# A nanobody against a Pirellula helix-turn-helix protein

The target is a helix-turn-helix domain protein from Pirellula sp. SH-Sr6A, possibly one domain of a longer chain.

Target sequence: MPLQTKNDCFLTTAEAADYLGFAEDTVRRYVYRGLIEAQKLGKNLVVLRSECDRYMTEKRGPGRPKENP

The site combines a helical patch around D18, Y19, L20, T26 and Y30, the intervening loop residues G21 and F22, and a helical stretch from C52 to T57. Beyond that runs a charged tail that includes K59, R60 and K66.

The binder is a 126-residue nanobody, numbered sequentially rather than by an antibody scheme.

Starting sequence: QVQLQESGGGLVMTGGSLRLSCAVSGRTDSLHRVAWFRQAPGKEREFVSGMQLKFGVTYSADSVKDRFTISRDKTKNTVYLQMNSLKPEDTAVYYCAAGSRGNPGGLVEEDGYNYWGQGTQVTVSS

Predicted complex (target, then binder):
Amino acid sequence: MPLQTKNDCFLTTAEAADYLGFAEDTVRRYVYRGLIEAQKLGKNLVVLRSECDRYMTEKRGPGRPKENP
Amino acid sequence: QVQLQESGGGLVMTGGSLRLSCAVSGRTDSLHRVAWFRQAPGKEREFVSGMQLKFGVTYSADSVKDRFTISRDKTKNTVYLQMNSLKPEDTAVYYCAAGSRGNPGGLVEEDGYNYWGQGTQVTVSS
Repeated sequence: MPLQTKNDCFLTTAEAADYLGFAEDTVRRYVYRGLIEAQKLGKNLVVLRSECDRYMTEKRGPGRPKENP
Repeated sequence: QVQLQESGGGLVMTGGSLRLSCAVSGRTDSLHRVAWFRQAPGKEREFVSGMQLKFGVTYSADSVKDRFTISRDKTKNTVYLQMNSLKPEDTAVYYCAAGSRGNPGGLVEEDGYNYWGQGTQVTVSS
């Protein structure tokens, strides 16, 4: 069980990008590609901090796109 | 642009402890994450423990999560790996790695890291 399940929160795409170390637009692209789960809050996309943690700690197999080989 | 230098490896008995250090120099303000990886002879290099620097989030591989702790001293730009209850299967070359902001890799895969040290040998004897 992840250690951070008690204190989850929603991040904007800009906050998620900062948390993940991405360029700001990369979060939107990853949501579109299904690599990061997001929800709509009104017209805006939001991402759970726990989803960012899952992304950072999930092992990925061959065929996953890489931006900087 | 960023240089990593590991130290603290050596020979230790089963059940013992060892602390590895990784001195980080250069443009460290561009870094998002640091980690330790290890490679035993004849095996693929594997993730051991890592840290997302801004928020201090850490994660360790299941095989070491109760025994190894990653930490950082910001004032010395040094990353540590405290290894307790060492076992012979922990014998490996340990590498310090760092990943820049803008690198889309995650914490646990090698492609999240674009700077690597030369490694330090840890040997755990029976």

Initially, the binder's CDR1 hydrogen-bonds to the target backbone from Y19 to G21, CDR2 meets target D18, Y19, M56 and T57, and CDR3 extends toward the tail. All structures and effects on binding here are computed predictions, not measurements. Each candidate is built from the running best and compared with it.

## P104T + V108F

The binder with P104T + V108F is predicted to underperform the starting design. In the original CDR3, the backbone of P104 hydrogen-bonds to target Y55, and V108 rests against target T57 and K59. The variant cannot be placed reliably, so its contacts are unknown. Lost proline rigidity or added aromatic bulk could be responsible.

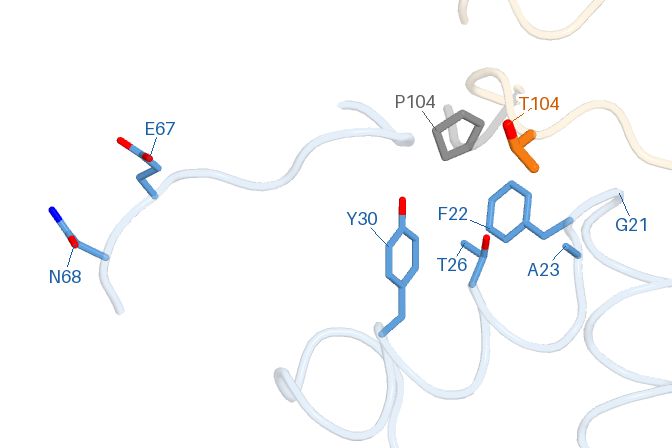
P104T near target F22, T26 and Y30, with the old side chain gray, the new one orange and target residues blue. Dashes in these pictures mark polar contacts in a single prediction; the text goes by what most predictions agree on, which may be fewer bonds.

## F55Y + P104D

F55Y + P104D probably makes a better binder, according to the prediction. In CDR2, the new tyrosine lies against target Y19 as phenylalanine did. D104 keeps the backbone bond to target Y55, and adds contact with target F22 and a hydrogen bond to target Y30. A carboxylate suits a tyrosine hydroxyl, making D104 the likelier contributor, though neither change is isolated. Both carry forward.

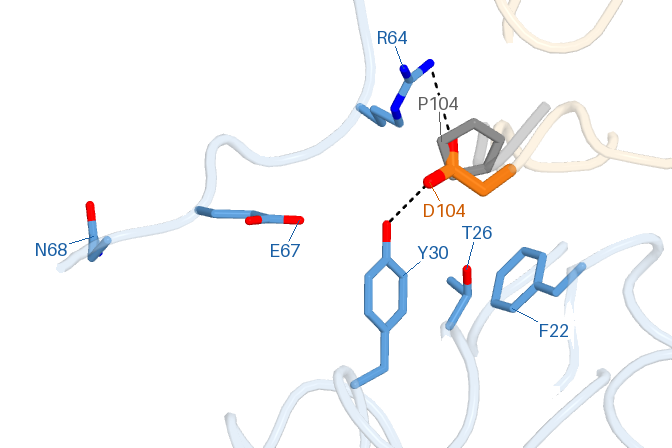
P104D with target F22, T26 and Y30.

## K54H + D111T

Variant K54H + D111T has far lower predicted affinity than the running best, and no dependable binding pose. In CDR2, K54 forms a salt bridge with target D18, which a shorter, mostly neutral histidine would struggle to replace. In CDR3, D111 has no steady contact at this stage, although its charge may still matter near the basic tail.

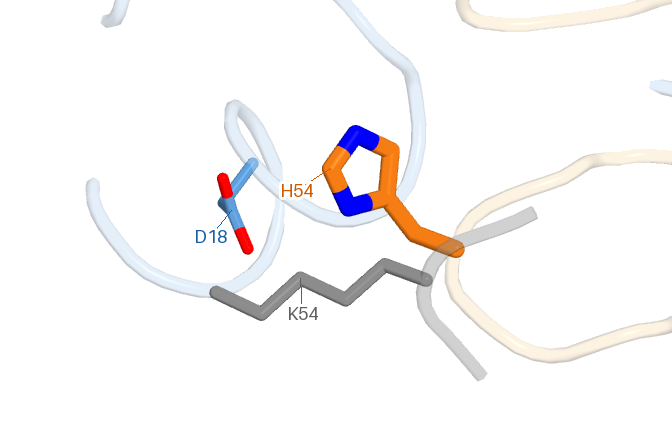
K54H beside target D18.

## G106P + L107I

The binder with G106P + L107I is predicted to outbind the running best. G106 only grazes the target, whereas proline sits against target Y55 and M56 and may also stiffen CDR3. I107 preserves leucine's packing and backbone hydrogen bond with target M56.

The pose shifts as well. Binder H32 trades packing against target L20 and G21 for F22, while binder Q52 gains contact with target L20 and the D18 backbone. The benefit may therefore extend beyond the proline. Both changes carry forward.

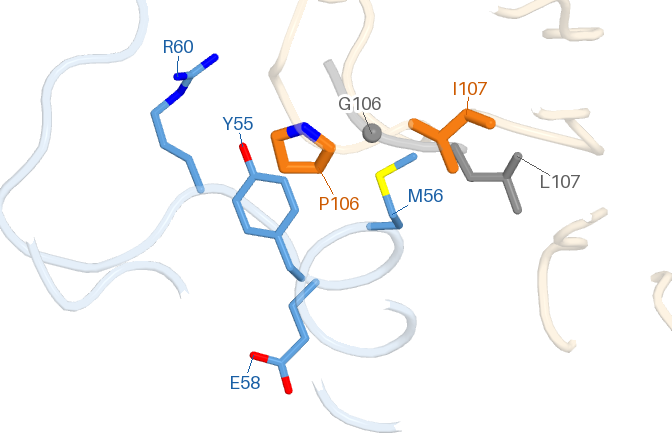
G106P and L107I with target Y55, M56 and R60.

## Y59K + D104F

Y59K + D104F is probably a far worse binder in the model. The binder's Y59, in CDR2, hydrogen-bonds to target D53 and covers D53, M56 and T57. Lysine keeps only the T57 contact. F104 reaches target N68 and P69 but gives up aspartate's hydrogen bonds to target T26 and Y30, and the pose moves. Extra hydrophobic surface apparently cannot offset these losses.

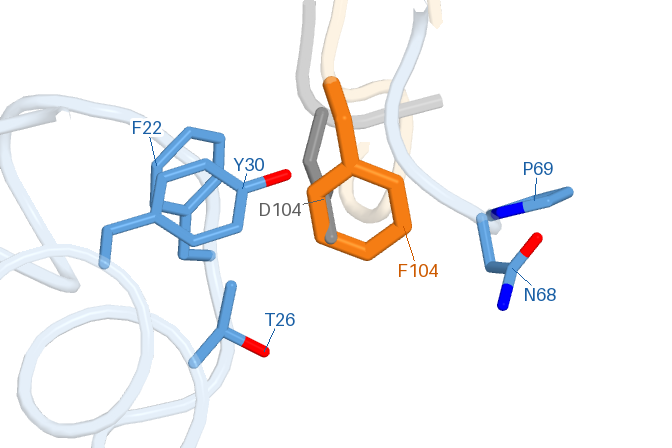
D104F among target F22, T26, Y30, N68 and P69.

## G105R + P106I

For variant G105R + P106I, computed affinity is far lower, and the complex is too uncertain to interpret. G105 skims target F22, Y55 and M56, possibly leaving little room for arginine. Isoleucine remains hydrophobic, but lacks the backbone constraint of the proline that fits against target Y55 and M56.

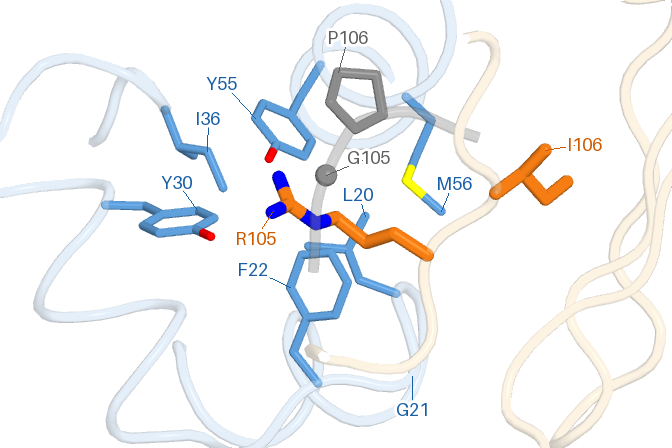
G105R and P106I, laid onto the earlier design's pose, near target F22, Y55 and M56.

## V57M + Y59R

The binder with V57M + Y59R is expected to bind less well than the running best. In a shifted pose, methionine leaves valine's partner, target Y19, for target M56 and T57. Arginine touches only T57, losing tyrosine's hydrogen bond to target D53. Like lysine, it forms no salt bridge there, which suggests that ring shape matters more than complementary charge.

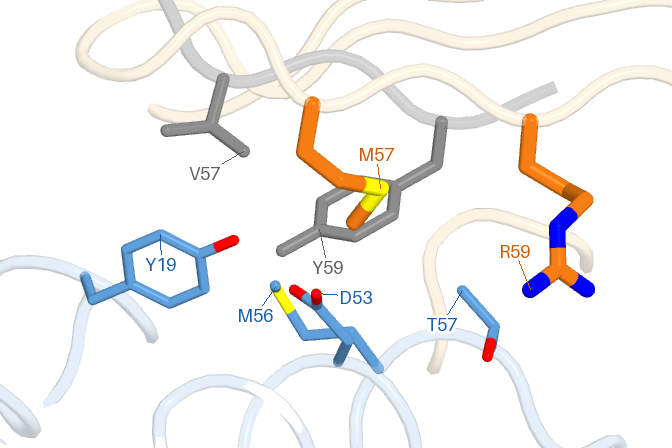
Y59R and V57M with target Y19, D53, M56 and T57.

## D104P + E109D

The prediction marks D104P + E109D as a probable step down. Proline still touches target F22 and T26 but loses the hydrogen bonds made at position 104. Further along CDR3, shortening E109 breaks its bond to the target R60 backbone. Binder Y55 gains contact with target Y19, apparently too little to compensate.

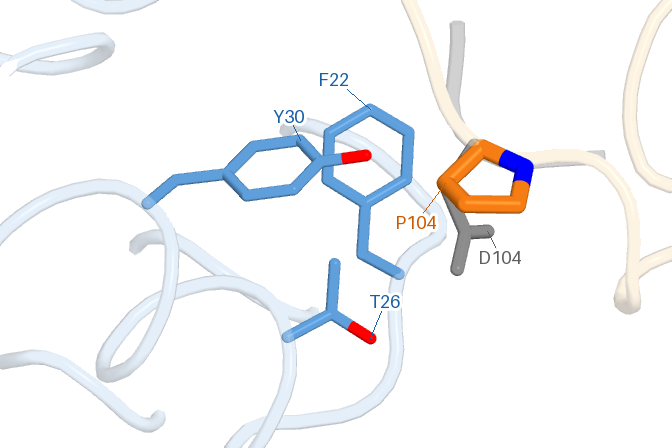
D104P with target F22, T26 and Y30.

## Q52L + Y55K

Variant Q52L + Y55K has higher predicted affinity than the running best. In CDR2, leucine gives up glutamine's hydrogen bonds to the target D18 and Y19 backbone, and nestles against the hydrophobic target residues L20 and M56. Binder Y55 merely leans on target D18, whereas K55 forms a salt bridge with it. Each new side chain suits its surroundings, so either could help, even though binder H32 loses touch with target F22. Both carry forward.

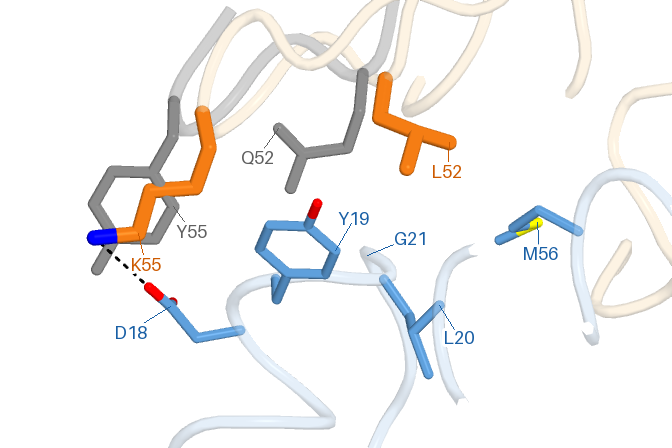
Q52L and Y55K with target D18, L20 and M56.

## V57T + R101P

The binder with V57T + R101P is predicted to fall far short of the running best. Threonine loses valine's contact with target Y19. Neither arginine nor proline at position 101 steadily touches the target, so the contacts hardly explain a drop this large. Proline may distort CDR3.

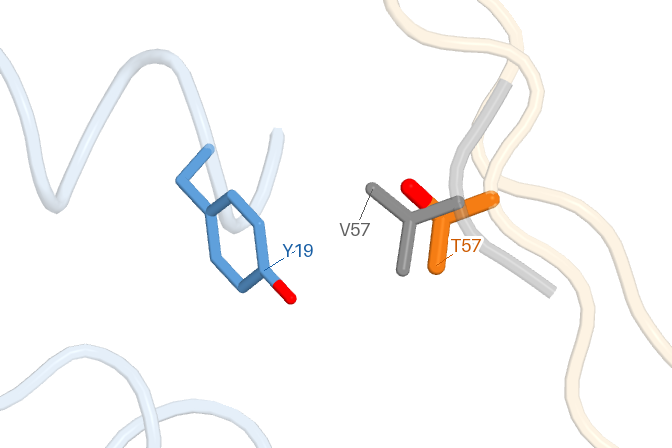
V57T beside target Y19.

## K55Y + V57T

K55Y + V57T is probably neutral for binding, as modelled. Tyrosine replaces the salt bridge to target D18 with a hydrogen bond and also touches target Y19, to which T57 of the binder now hydrogen-bonds. Binder H32 gains contacts, while L52 loses its packing. These exchanges appear to balance, and the running best stays. Since V57T can be tolerated, R101P becomes the stronger suspect in the previous candidate.

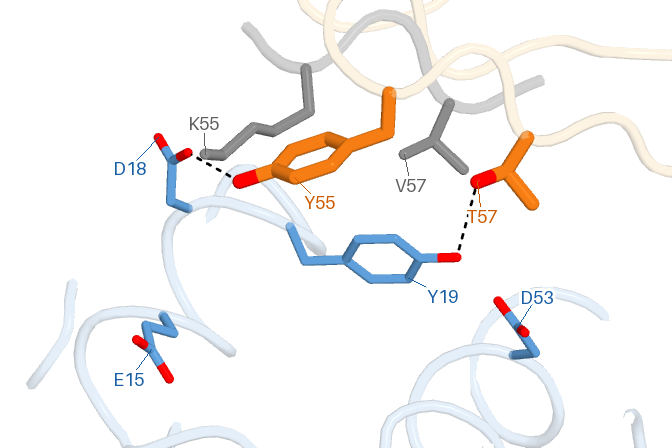
K55Y and V57T with target D18 and Y19.

## V108Q + D111I

Variant V108Q + D111I shows far lower computed affinity and finds no convincing placement. In the running best, V108 lies against target T57 and K59, with a backbone bond to target M56. D111 now forms salt bridges with target R60 and K66. Isoleucine cannot pair with those charges, and glutamine makes a nonpolar contact polar, so both changes are plausible liabilities.

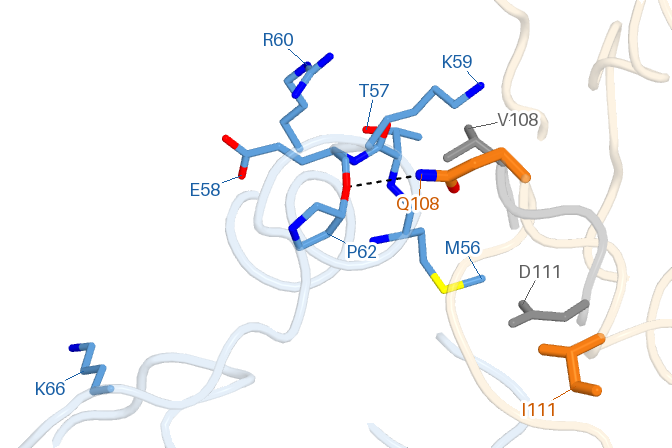
V108Q and D111I with target T57, K59, R60 and K66.

## P106W + D111E

The binder with P106W + D111E is predicted to perform far below the running best, and its pose is unresolved. Tryptophan may be too large for proline's place against target Y55, M56 and E67. Glutamate retains the charge that pairs with target R60 and K66, making it the milder change, although its extra length could also matter.

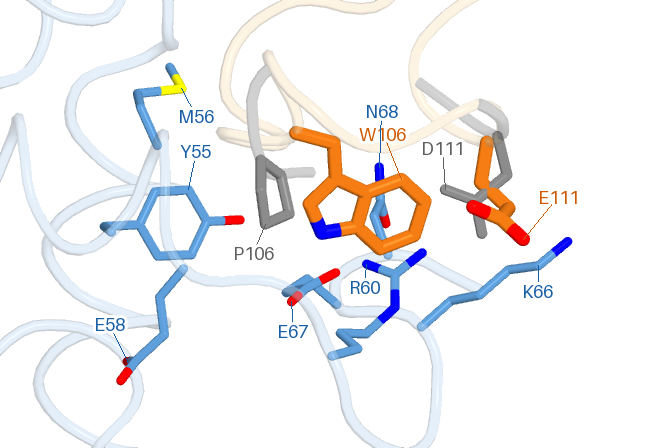
P106W and D111E, laid onto the earlier design's pose, near target Y55, M56, R60 and K66.

## R101A + E109D

By the prediction, R101A + E109D probably leaves binding about the same, and it is not adopted. Position 101 has no steady contact before or after. D109 loses glutamate's hold on target R60 at little apparent cost. This suggests that D104P was the main liability in D104P + E109D, though the background differs.

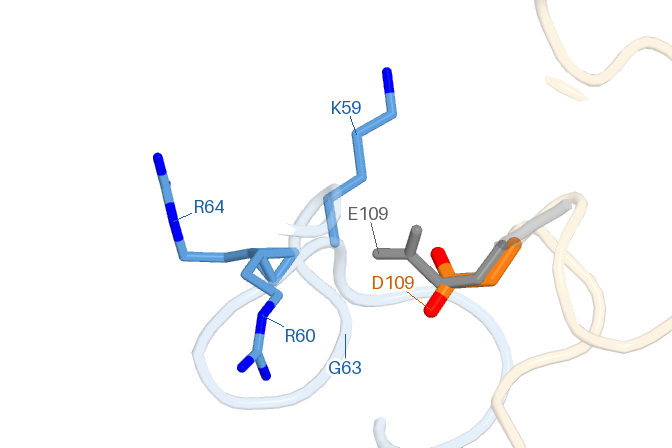
E109D near target K59 and R60.

## V57T + P106S

For variant V57T + P106S, predicted affinity drops sharply, and no trustworthy pose emerges. Valine's contact with target Y19 has proved replaceable in another pairing, so suspicion falls on serine. It offers neither proline's rigidity nor its nonpolar ring for target Y55 and M56.

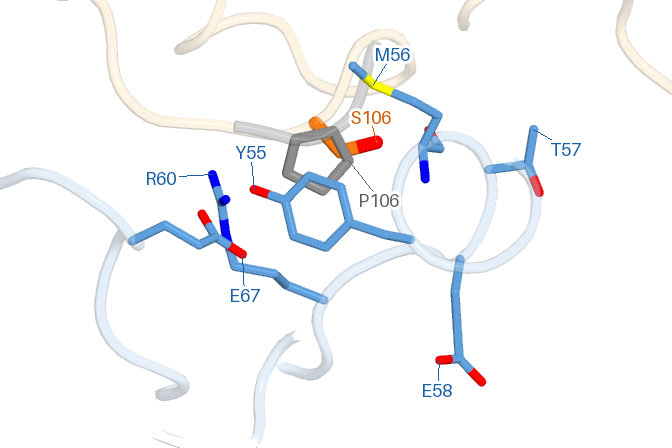
P106S, laid onto the earlier design's pose, near target Y55, M56 and E67.

## P106I + V108T

The binder with P106I + V108T is expected to be much weaker than the running best, with its position on the target left uncertain. Threonine resembles valine in shape but brings a hydroxyl to the contact with target T57 and K59. Isoleucine again displaces the proline, hinting that hydrophobicity alone is insufficient at position 106.

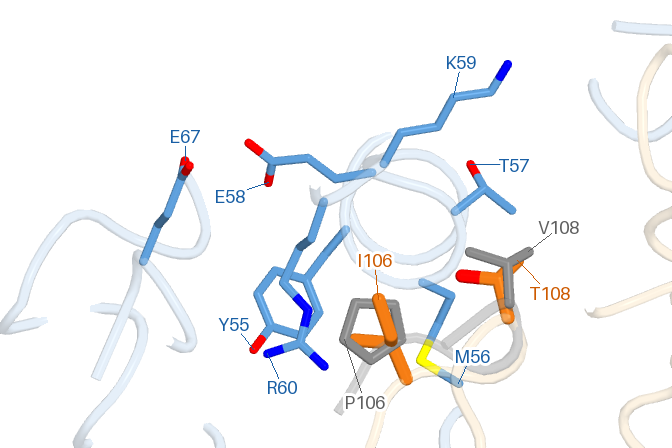
P106I and V108T with target Y55, M56, T57 and K59.

## G102Y + V108Y

G102Y + V108Y is probably a worse binder, on the model's estimate. In CDR3, G102 only brushes target N68, and tyrosine gains no steady partner. Y108 spreads across target M56 to K59 and hydrogen-bonds to the E58 backbone. However, valine's backbone bond to M56 disappears, as do the hydrogen bond from binder E109 and the salt bridge from D111 to target R60. A larger local contact may come at its neighbours' expense.

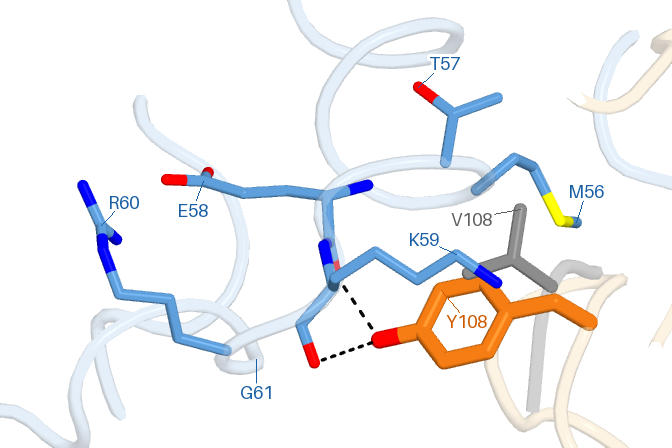
V108Y with target M56, T57, E58, K59 and R60.

## Y59I + G105R

Variant Y59I + G105R has much lower predicted affinity and cannot be positioned with confidence. Isoleucine lacks the hydroxyl that tyrosine offers target D53. Arginine replaces a glycine lying close to target Y55, M56 and R60, where it could cause crowding or charge repulsion.

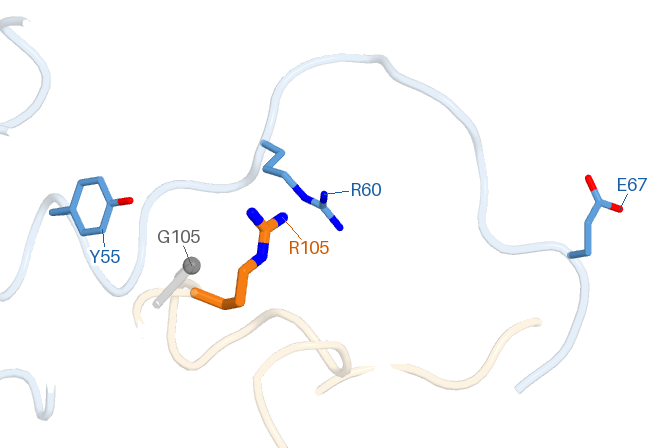
G105R near target Y55, R60 and E67.

## R33Y + D104I

The binder with R33Y + D104I is predicted to bind far less well, and its contacts cannot be assigned. R33, in CDR1, only lightly touches target F22 and M56, so its role is unclear. Isoleucine cannot reproduce the side-chain hydrogen bond from D104 to target T26, a plausible cost.

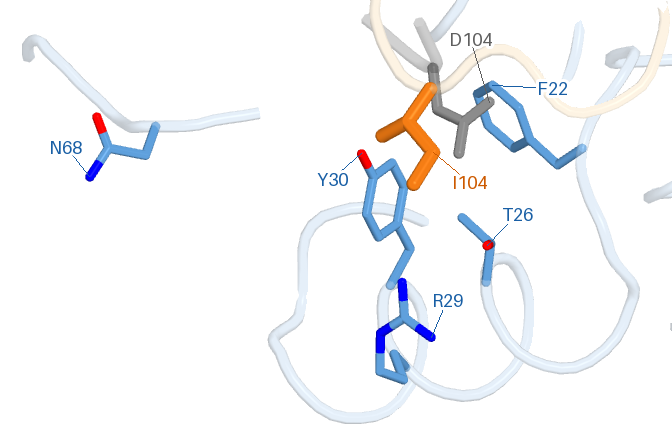
D104I with target F22, T26 and Y30.

## The resulting design

The best design overall is the one produced by Q52L + Y55K. Relative to the start, it carries Q52L + F55K + P104D + G106P + L107I. It is predicted to bind far better, with moderate confidence in the modelled interface.

Final sequence: QVQLQESGGGLVMTGGSLRLSCAVSGRTDSLHRVAWFRQAPGKEREFVSGMLLKKGVTYSADSVKDRFTISRDKTKNTVYLQMNSLKPEDTAVYYCAAGSRGNDGPIVEEDGYNYWGQGTQVTVSS

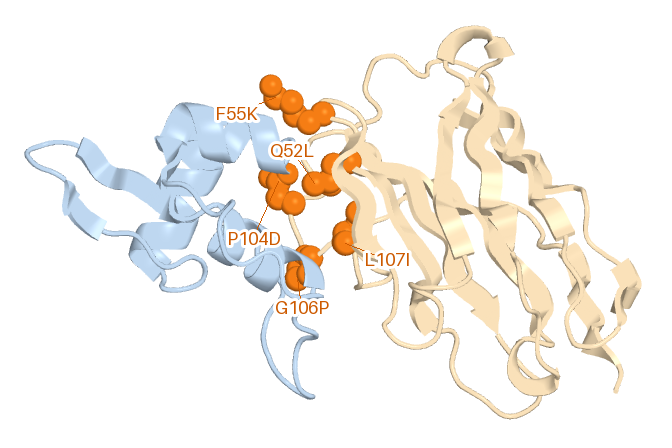
The final complex, with the target pale blue, the binder pale orange and side chains that differ from the start as orange spheres.

## What the target wants from a binder

Because every candidate combines changes, preferences at single positions remain inferences.

In CDR2, the predictions favor lysine at binder position 54 to pair with target D18, and leucine at 52 against target L20 and M56. Position 55 accepts lysine, or tyrosine when accompanied by threonine in place of V57. Position 59 favors tyrosine, which both covers target M56 and T57 and hydrogen-bonds to D53.

In CDR3, they favor aspartate at 104 beside target T26 and Y30, glycine at 105, and proline at 106 against target Y55 and M56. The compact hydrophobic residues I107 and V108 accompany backbone bonds to target M56, and aspartate at 111 matches target R60 and K66. Positions 101 and 109 appear more forgiving, tolerating alanine and aspartate together.

The predictions argue against proline at 101, nonpolar residues at 104, arginine at 105, and replacing Y59, P106, V108 or the charged K54 and D111. Side chains that match the local charge and fit closely tend to fare better than those that simply add bulk.